User: What surface does this 92-residue minibinder cover on its target, a ubiquinol-cytochrome c chaperone domain-containing protein from Alphaproteobacteria?

Target: MPFRKFKERRRREQIAHDLYVAVINQARLADFYLRFAVPDTLDGRFDLIVLHAFLVMRRLRQVAAEEGGEEAREVAQTLFDLMFADMDQNLRELGVSDMSVGKRVKQMARAFYGRAAAYDDALDSGGAGLAEALRRNLYGTVEGEVAAEAVEGVAGYLLAQSKFLAGQTAAALMAGQVAFQAPEGGS

Starting binder: MRKSIRDYFDSYEEYIIYMVSNSLEDVAPYDDSSYSGGGYYYDGYADVETDSGTYEYSYSSILRILKWMIPDEEEFEYWAKRVLEIFKERNQ

A model of the two together, with the target as the first chain:
Amino acid sequence: MPFRKFKERRRREQIAHDLYVAVINQARLADFYLRFAVPDTLDGRFDLIVLHAFLVMRRLRQVAAEEGGEEAREVAQTLFDLMFADMDQNLRELGVSDMSVGKRVKQMARAFYGRAAAYDDALDSGGAGLAEALRRNLYGTVEGEVAAEAVEGVAGYLLAQSKFLAGQTAAALMAGQVAFQAPEGGS
Amino acid sequence: MRKSIRDYFDSYEEYIIYMVSNSLEDVAPYDDSSYSGGGYYYDGYADVETDSGTYEYSYSSILRILKWMIPDEEEFEYWAKRVLEIFKERNQ
């Protein structure tokens, strides 16, 4: 591997790692479980990571489209791969077999693409259908009813967060710097 | 040693078909066929075999997922035609 290409790959991997750390730190905030009724389970935790990774990837795709950024597309792909490499590793550490890990990682990846498409469409439509997408994709394992206020709270959070990310520069994101707002109303 | 999600599949086509087919339930259940936007018009439905069963989805729903998966316009146009062709063959 040429020395320059090795350095470029390492930098891209570092950027994606720093963005992923920000995703994880935001996704683990207690407000999602305590106030917004997201299940505090492996599934609920995964669904929140997906939600926040989606927001960052959506912003990176905007950067790529606005600034001709093949590098932004490469970072988004690296972030995607990092997320599922992390899930693969976690499953293996729990003793899950090679065949079962592959099946579970495929299931997680397909969930990401479907959710990303649904959330993206809803955000492009000013939030129309967002609560329904969240009920299906964030609260899908909850038996019984989830309070409308909780679902609408996360929908409002997602809309506000999308705007907040849009205000952050391409240069910051491509340096691995992303900031999130705390969920509204819960501080 | 880093893994890509594509490494779990035998071919890129298998990866595309699996992901599109099994991601449709998360978009919206059973869009009507009216679709207008983006300079493209696609109208129709396909029976799509998924891990949970076979369901009818609009071409617009199929292509929404594919567009997210494949942001490059030339690659998207190729796979849009290829994916819909595969689903049409399965409906016969």

Expert: It covers a helical surface where the target's nonpolar F80, V105 and A109 and aromatic Y113 lie among charged residues such as K106 and R110. All structures and binding effects here are computed rather than measured.

User: Does I5W make it a worse binder than the starting design?

Expert: Yes, it is predicted to bind worse. The binder's loop residue I5 rests against target F80, V105 and A109. Tryptophan finds no lasting contact, and binder S4 loses its hydrogen bond to target D81. The double ring is probably too bulky here.

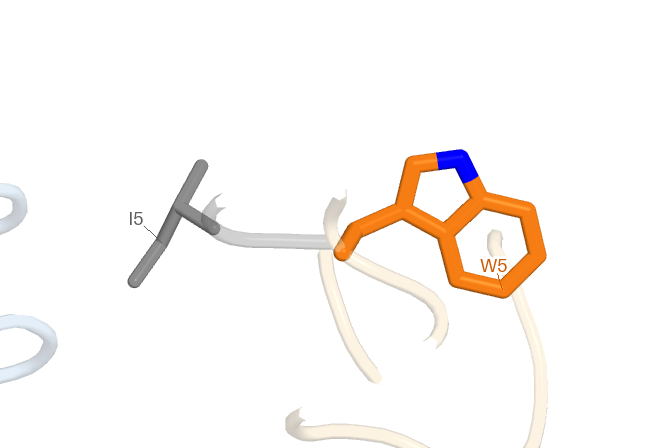
I5W, with the old binder laid onto the new pose, shows the old side chain in gray and the new in orange, with no target residue (otherwise blue) close enough to draw. In every panel, a dashed line is a polar contact in that particular model; the discussion ignores those that don't recur across predictions.

User: Does Y15Q make it a weaker binder?

Expert: Not weaker, just equivalent in the prediction. Y15, in the binder's first helix, hydrogen-bonds to target Y113, whereas glutamine has no stable partner. That bond seems dispensable.

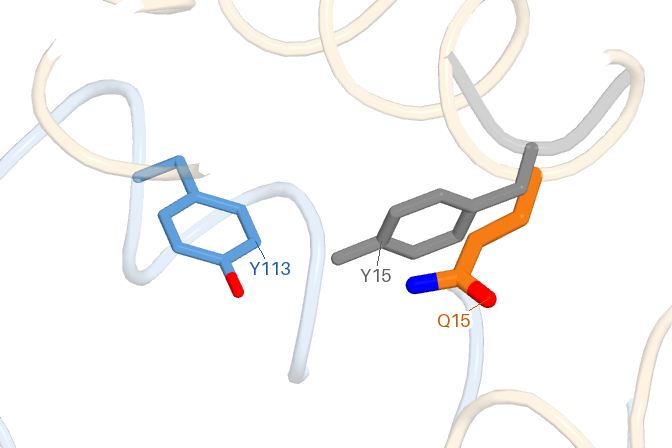
Y15Q is shown beside target Y113.

User: Is Y18W bad news for binding?

Expert: Neither good nor bad, as modelled. In the first helix, tryptophan keeps tyrosine's contacts with target K106 and R110 and adds Q107, but loses the hydrogen bond to R110. Gains elsewhere, including a salt bridge from binder D26 to target R115, bring no net benefit.

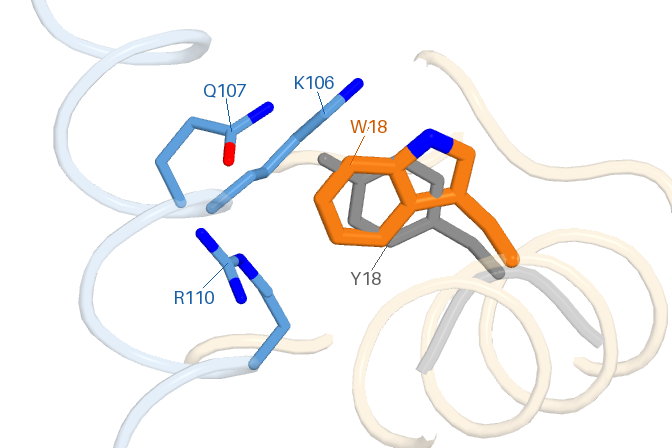
Y18W is shown with target K106, Q107 and R110.

User: Is the F9I mutant worse than the running best?

Expert: Yes, it is predicted to bind far worse. The binder's loop residue F9 lies against target K106, and with isoleucine the complex cannot be placed reliably. A flat ring may support both the lysine's carbon chain and the loop's shape.

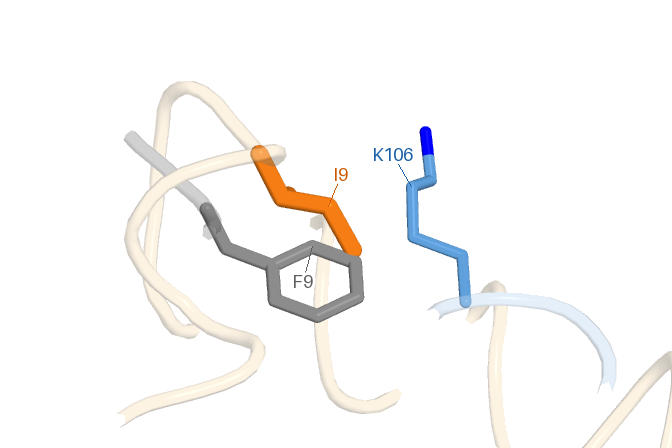
F9I is shown beside target K106.

User: Does M19D weaken binding?

Expert: Yes, predicted binding is weaker. From the first helix, methionine touches target A109, R110 and Y113, while aspartate reaches only Y113. Binder Y15 and S23 also lose their original hydrogen bonds, although new contacts form elsewhere. A short, charged group is probably a poor substitute for this nonpolar filling.

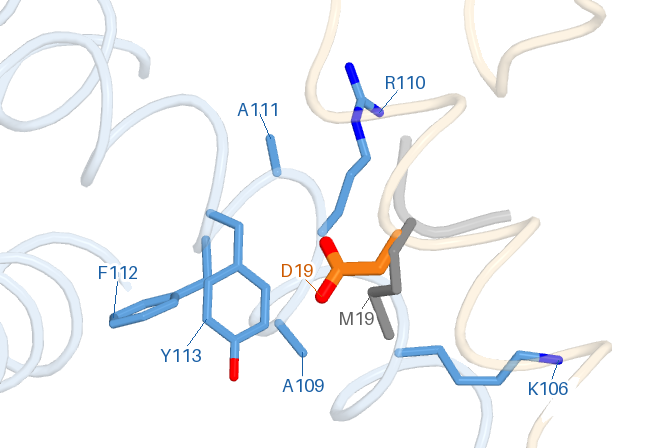
M19D is shown with target residues including A109, R110 and Y113.

User: Are Y8N and M69L together bad news?

Expert: Yes, bad news for predicted binding. The binder's loop residue Y8 lies across target G102, V105 and K106, with hydrogen bonds to D88 and, through backbone, K106. Asparagine merely touches K106. In the second helix, leucine keeps methionine's contact with target Y113. The losses point toward Y8N, but neither mutation is tested alone.

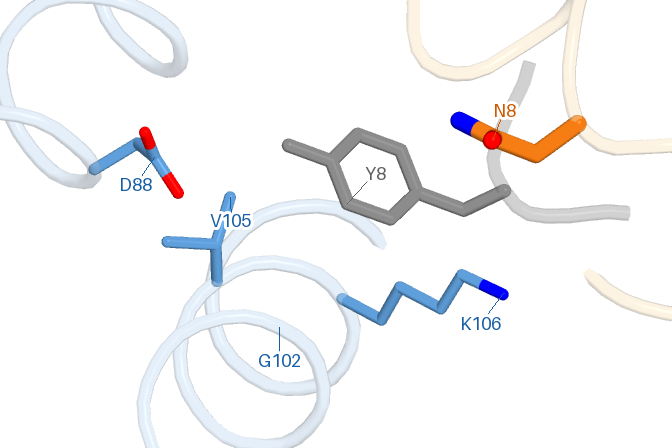
Y8N is shown with target D88, G102, V105 and K106.

User: Is the binder worse after F9P?

Expert: Yes, it is expected to bind worse. Proline gives up the contact with target K106, the pose shifts, and binder S4 and I5 lose target D81 and F80, respectively. This again suggests that the aromatic ring matters, though the contacts do not explain why proline costs less than isoleucine.

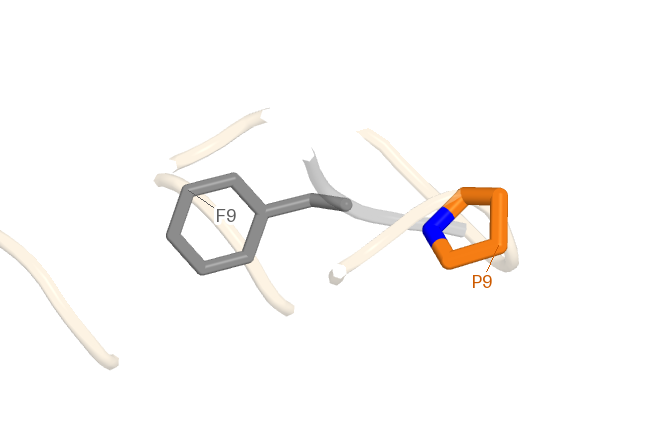
F9P is shown with the old binder laid onto the new pose and no target residue close enough to draw.

User: Does N22Q make it a weaker binder?

Expert: Yes, weaker in the prediction. Both amides touch target R110 from the first helix, and binder R2 even gains a contact with target A85. The contacts leave this loss unexplained.

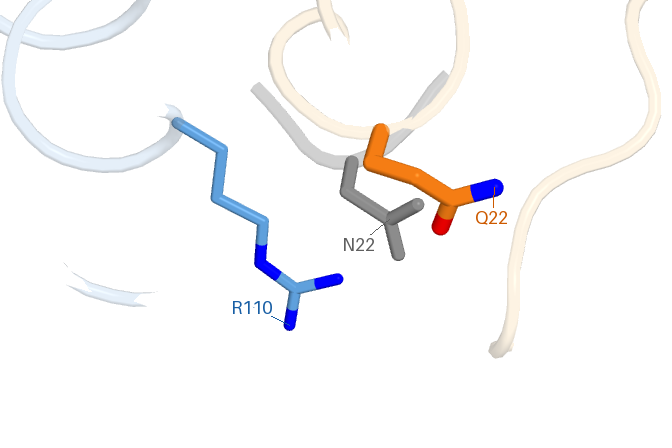
N22Q is shown beside target R110.

User: Is E25F with M69R bad news for binding?

Expert: Yes, the prediction is far worse. Originally, the binder's first-helix E25 only grazes target R136, while M69 leans on target Y113. The mutant has no dependable modelled placement. A charge may be unwelcome at binder position 69, but either mutation could be responsible.

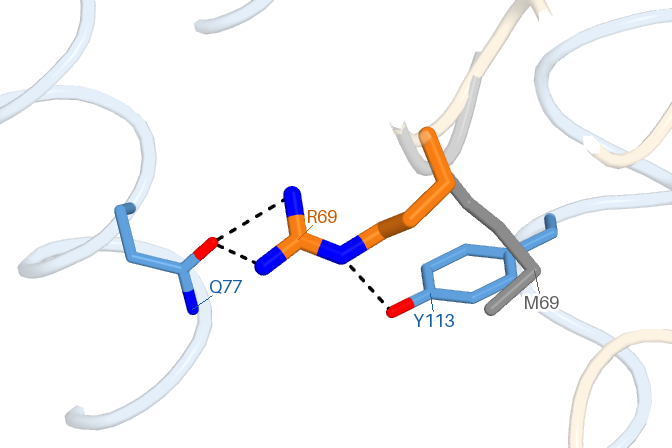
M69R is shown with target Q77 and Y113.

User: Is the M69I mutant worse than the running best, still the starting design?

Expert: No, it is predicted to bind better and becomes the running best. Both side chains touch target Y113. The branched, less flexible isoleucine may sit more favorably against that ring, though the contacts alone do not explain the gain.

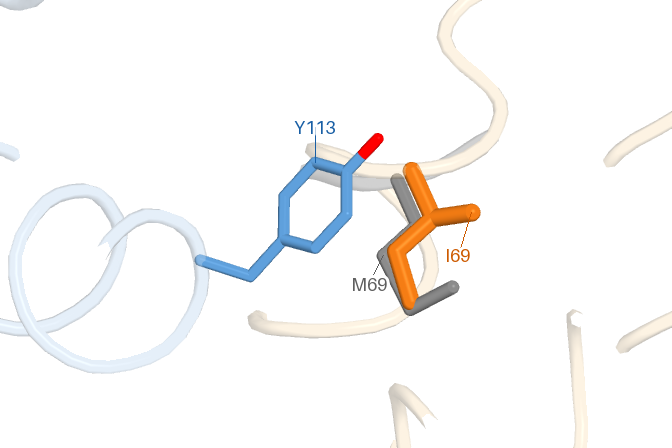
M69I is shown beside target Y113.

User: Do S23T and I65N together weaken it?

Expert: Not weaker, just equivalent as computed, so neither is kept. In the first helix, S23 hydrogen-bonds to the backbone of target R110 and touches Y113; threonine bonds to R110 but leaves Y113. Position 65, in the binder's second helix, only skims the target either way. The pose shifts, and new hydrogen bonds to target Q107 and R110 may offset those lost by binder Y8 and N22.

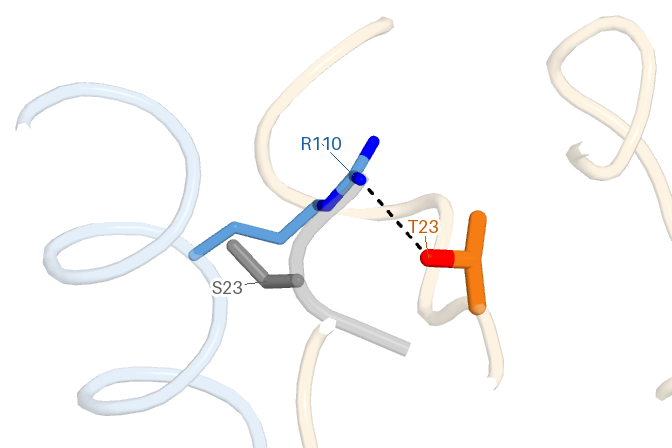
S23T is shown beside target R110, with the old binder laid onto the new pose.

User: Is Y18D bad news for binding?

Expert: No, it is good news in the prediction, and joins M69I in the running best. Tyrosine's contacts with target K106 and R110 give way to a salt bridge with R110, while binder N22 loses a hydrogen bond to that arginine. Since tryptophan makes little difference here, complementary charge seems more useful than ring size.

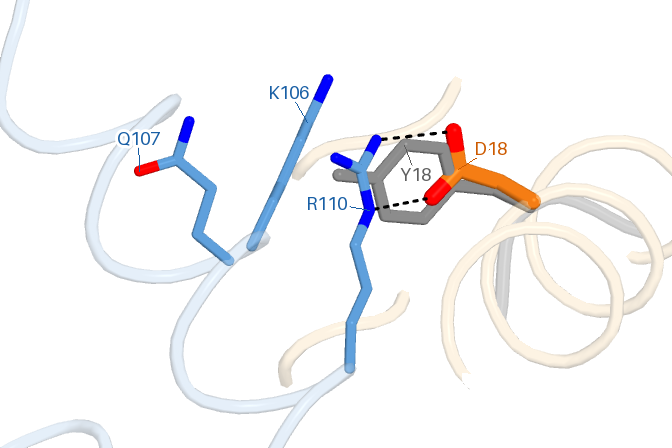
Y18D is shown with target K106, Q107 and R110.

User: Is the binder worse after D26Y and I69A?

Expert: No, it is predicted to bind about the same, and neither is kept. The first helix's D26 touches target G114 and N137 and forms a salt bridge with R115. Tyrosine loses the bridge but spreads onto R110 and A111, adding a backbone hydrogen bond with N137. Binder A69 still meets target Y113. The mutations could both be neutral, or could cancel.

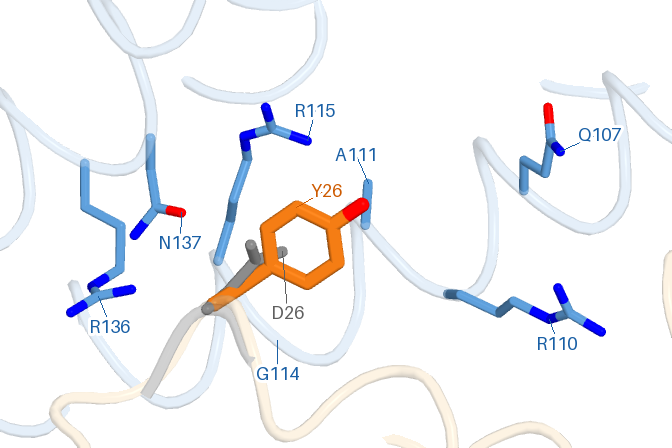
D26Y is shown with target residues including R110, A111, G114, R115 and N137.

User: Do I5V and D26S make it a weaker binder?

Expert: Not weaker; predicted to be stronger, in fact, and both enter the running best. Valine keeps isoleucine's current contacts with target F80, F84 and A109. Serine stays against target G114 and exchanges the salt bridge for hydrogen bonds to R115 and N137. Those bonds may explain the gain, but neither mutation is isolated.

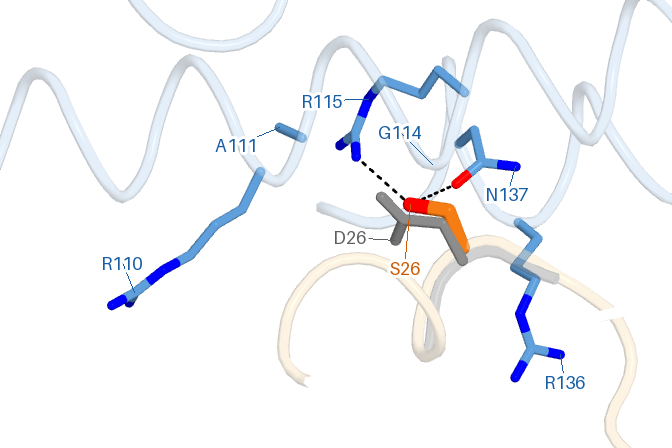
D26S is shown with target residues including G114, R115 and N137.

User: Is S23M bad news for binding?

Expert: Yes, predicted binding is far worse. Methionine touches target Y113 and G114 but loses serine's contact with R110, including the hydrogen bond to its backbone. A small hydroxyl side chain probably suits this spot, consistent with threonine being tolerated alongside I65N.

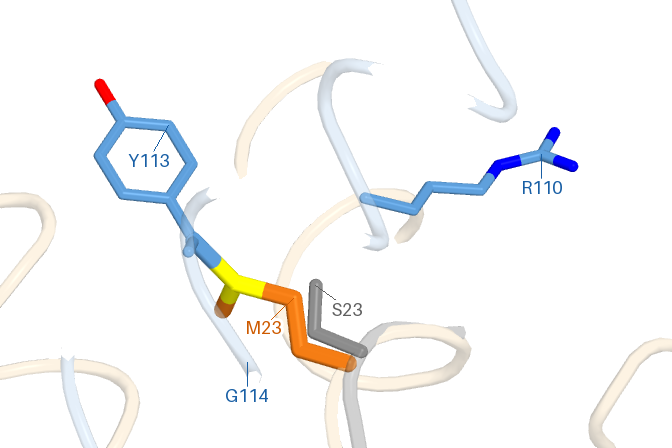
S23M is shown with target R110, Y113 and G114.

User: Which design is best overall?

Expert: The one carrying I5V, Y18D, D26S and M69I, which has a confidently modelled interface and is predicted to bind far better than the start.

Final binder: MRKSVRDYFDSYEEYIIDMVSNSLESVAPYDDSSYSGGGYYYDGYADVETDSGTYEYSYSSILRILKWIIPDEEEFEYWAKRVLEIFKERNQ

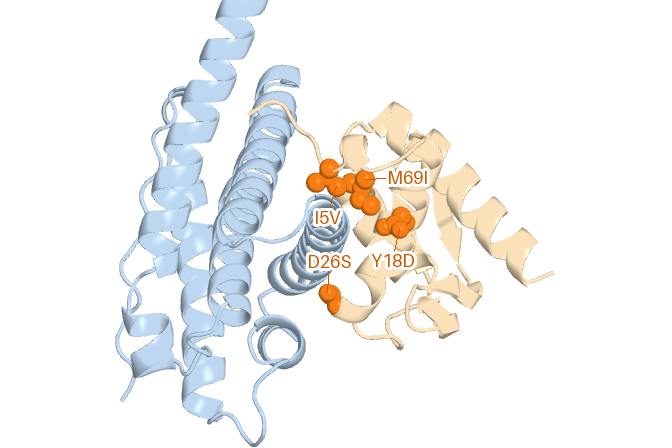
The whole final complex shows the target in pale blue and the binder in pale orange, with side chains that differ from the start as orange spheres.

User: What does this target want from a binder?

Expert: In the binder's early loop, the predictions favor a modest branched side chain at 5 against target F80, F84 and A109, and aromatic rings at 8 and 9 around target K106. The evidence for 8 comes from a double mutant.

Along the first helix, they favor a negative charge at 18 facing target R110, nonpolar methionine at 19, asparagine over glutamine at 22, and a small hydrogen-bonding residue at 23. Serine at 26, favored together with valine at 5, reaches target R115 and N137.

In the second helix, they favor isoleucine at 69 against target Y113. Binder W68 nestles among target residues including F54, R58 and F112, and binder R64 pairs with target D121, though neither is varied.

The predictions argue against tryptophan at binder position 5, losing the aromatic ring at 9, aspartate at 19, a long nonpolar chain at 23, and combining E25F with M69R.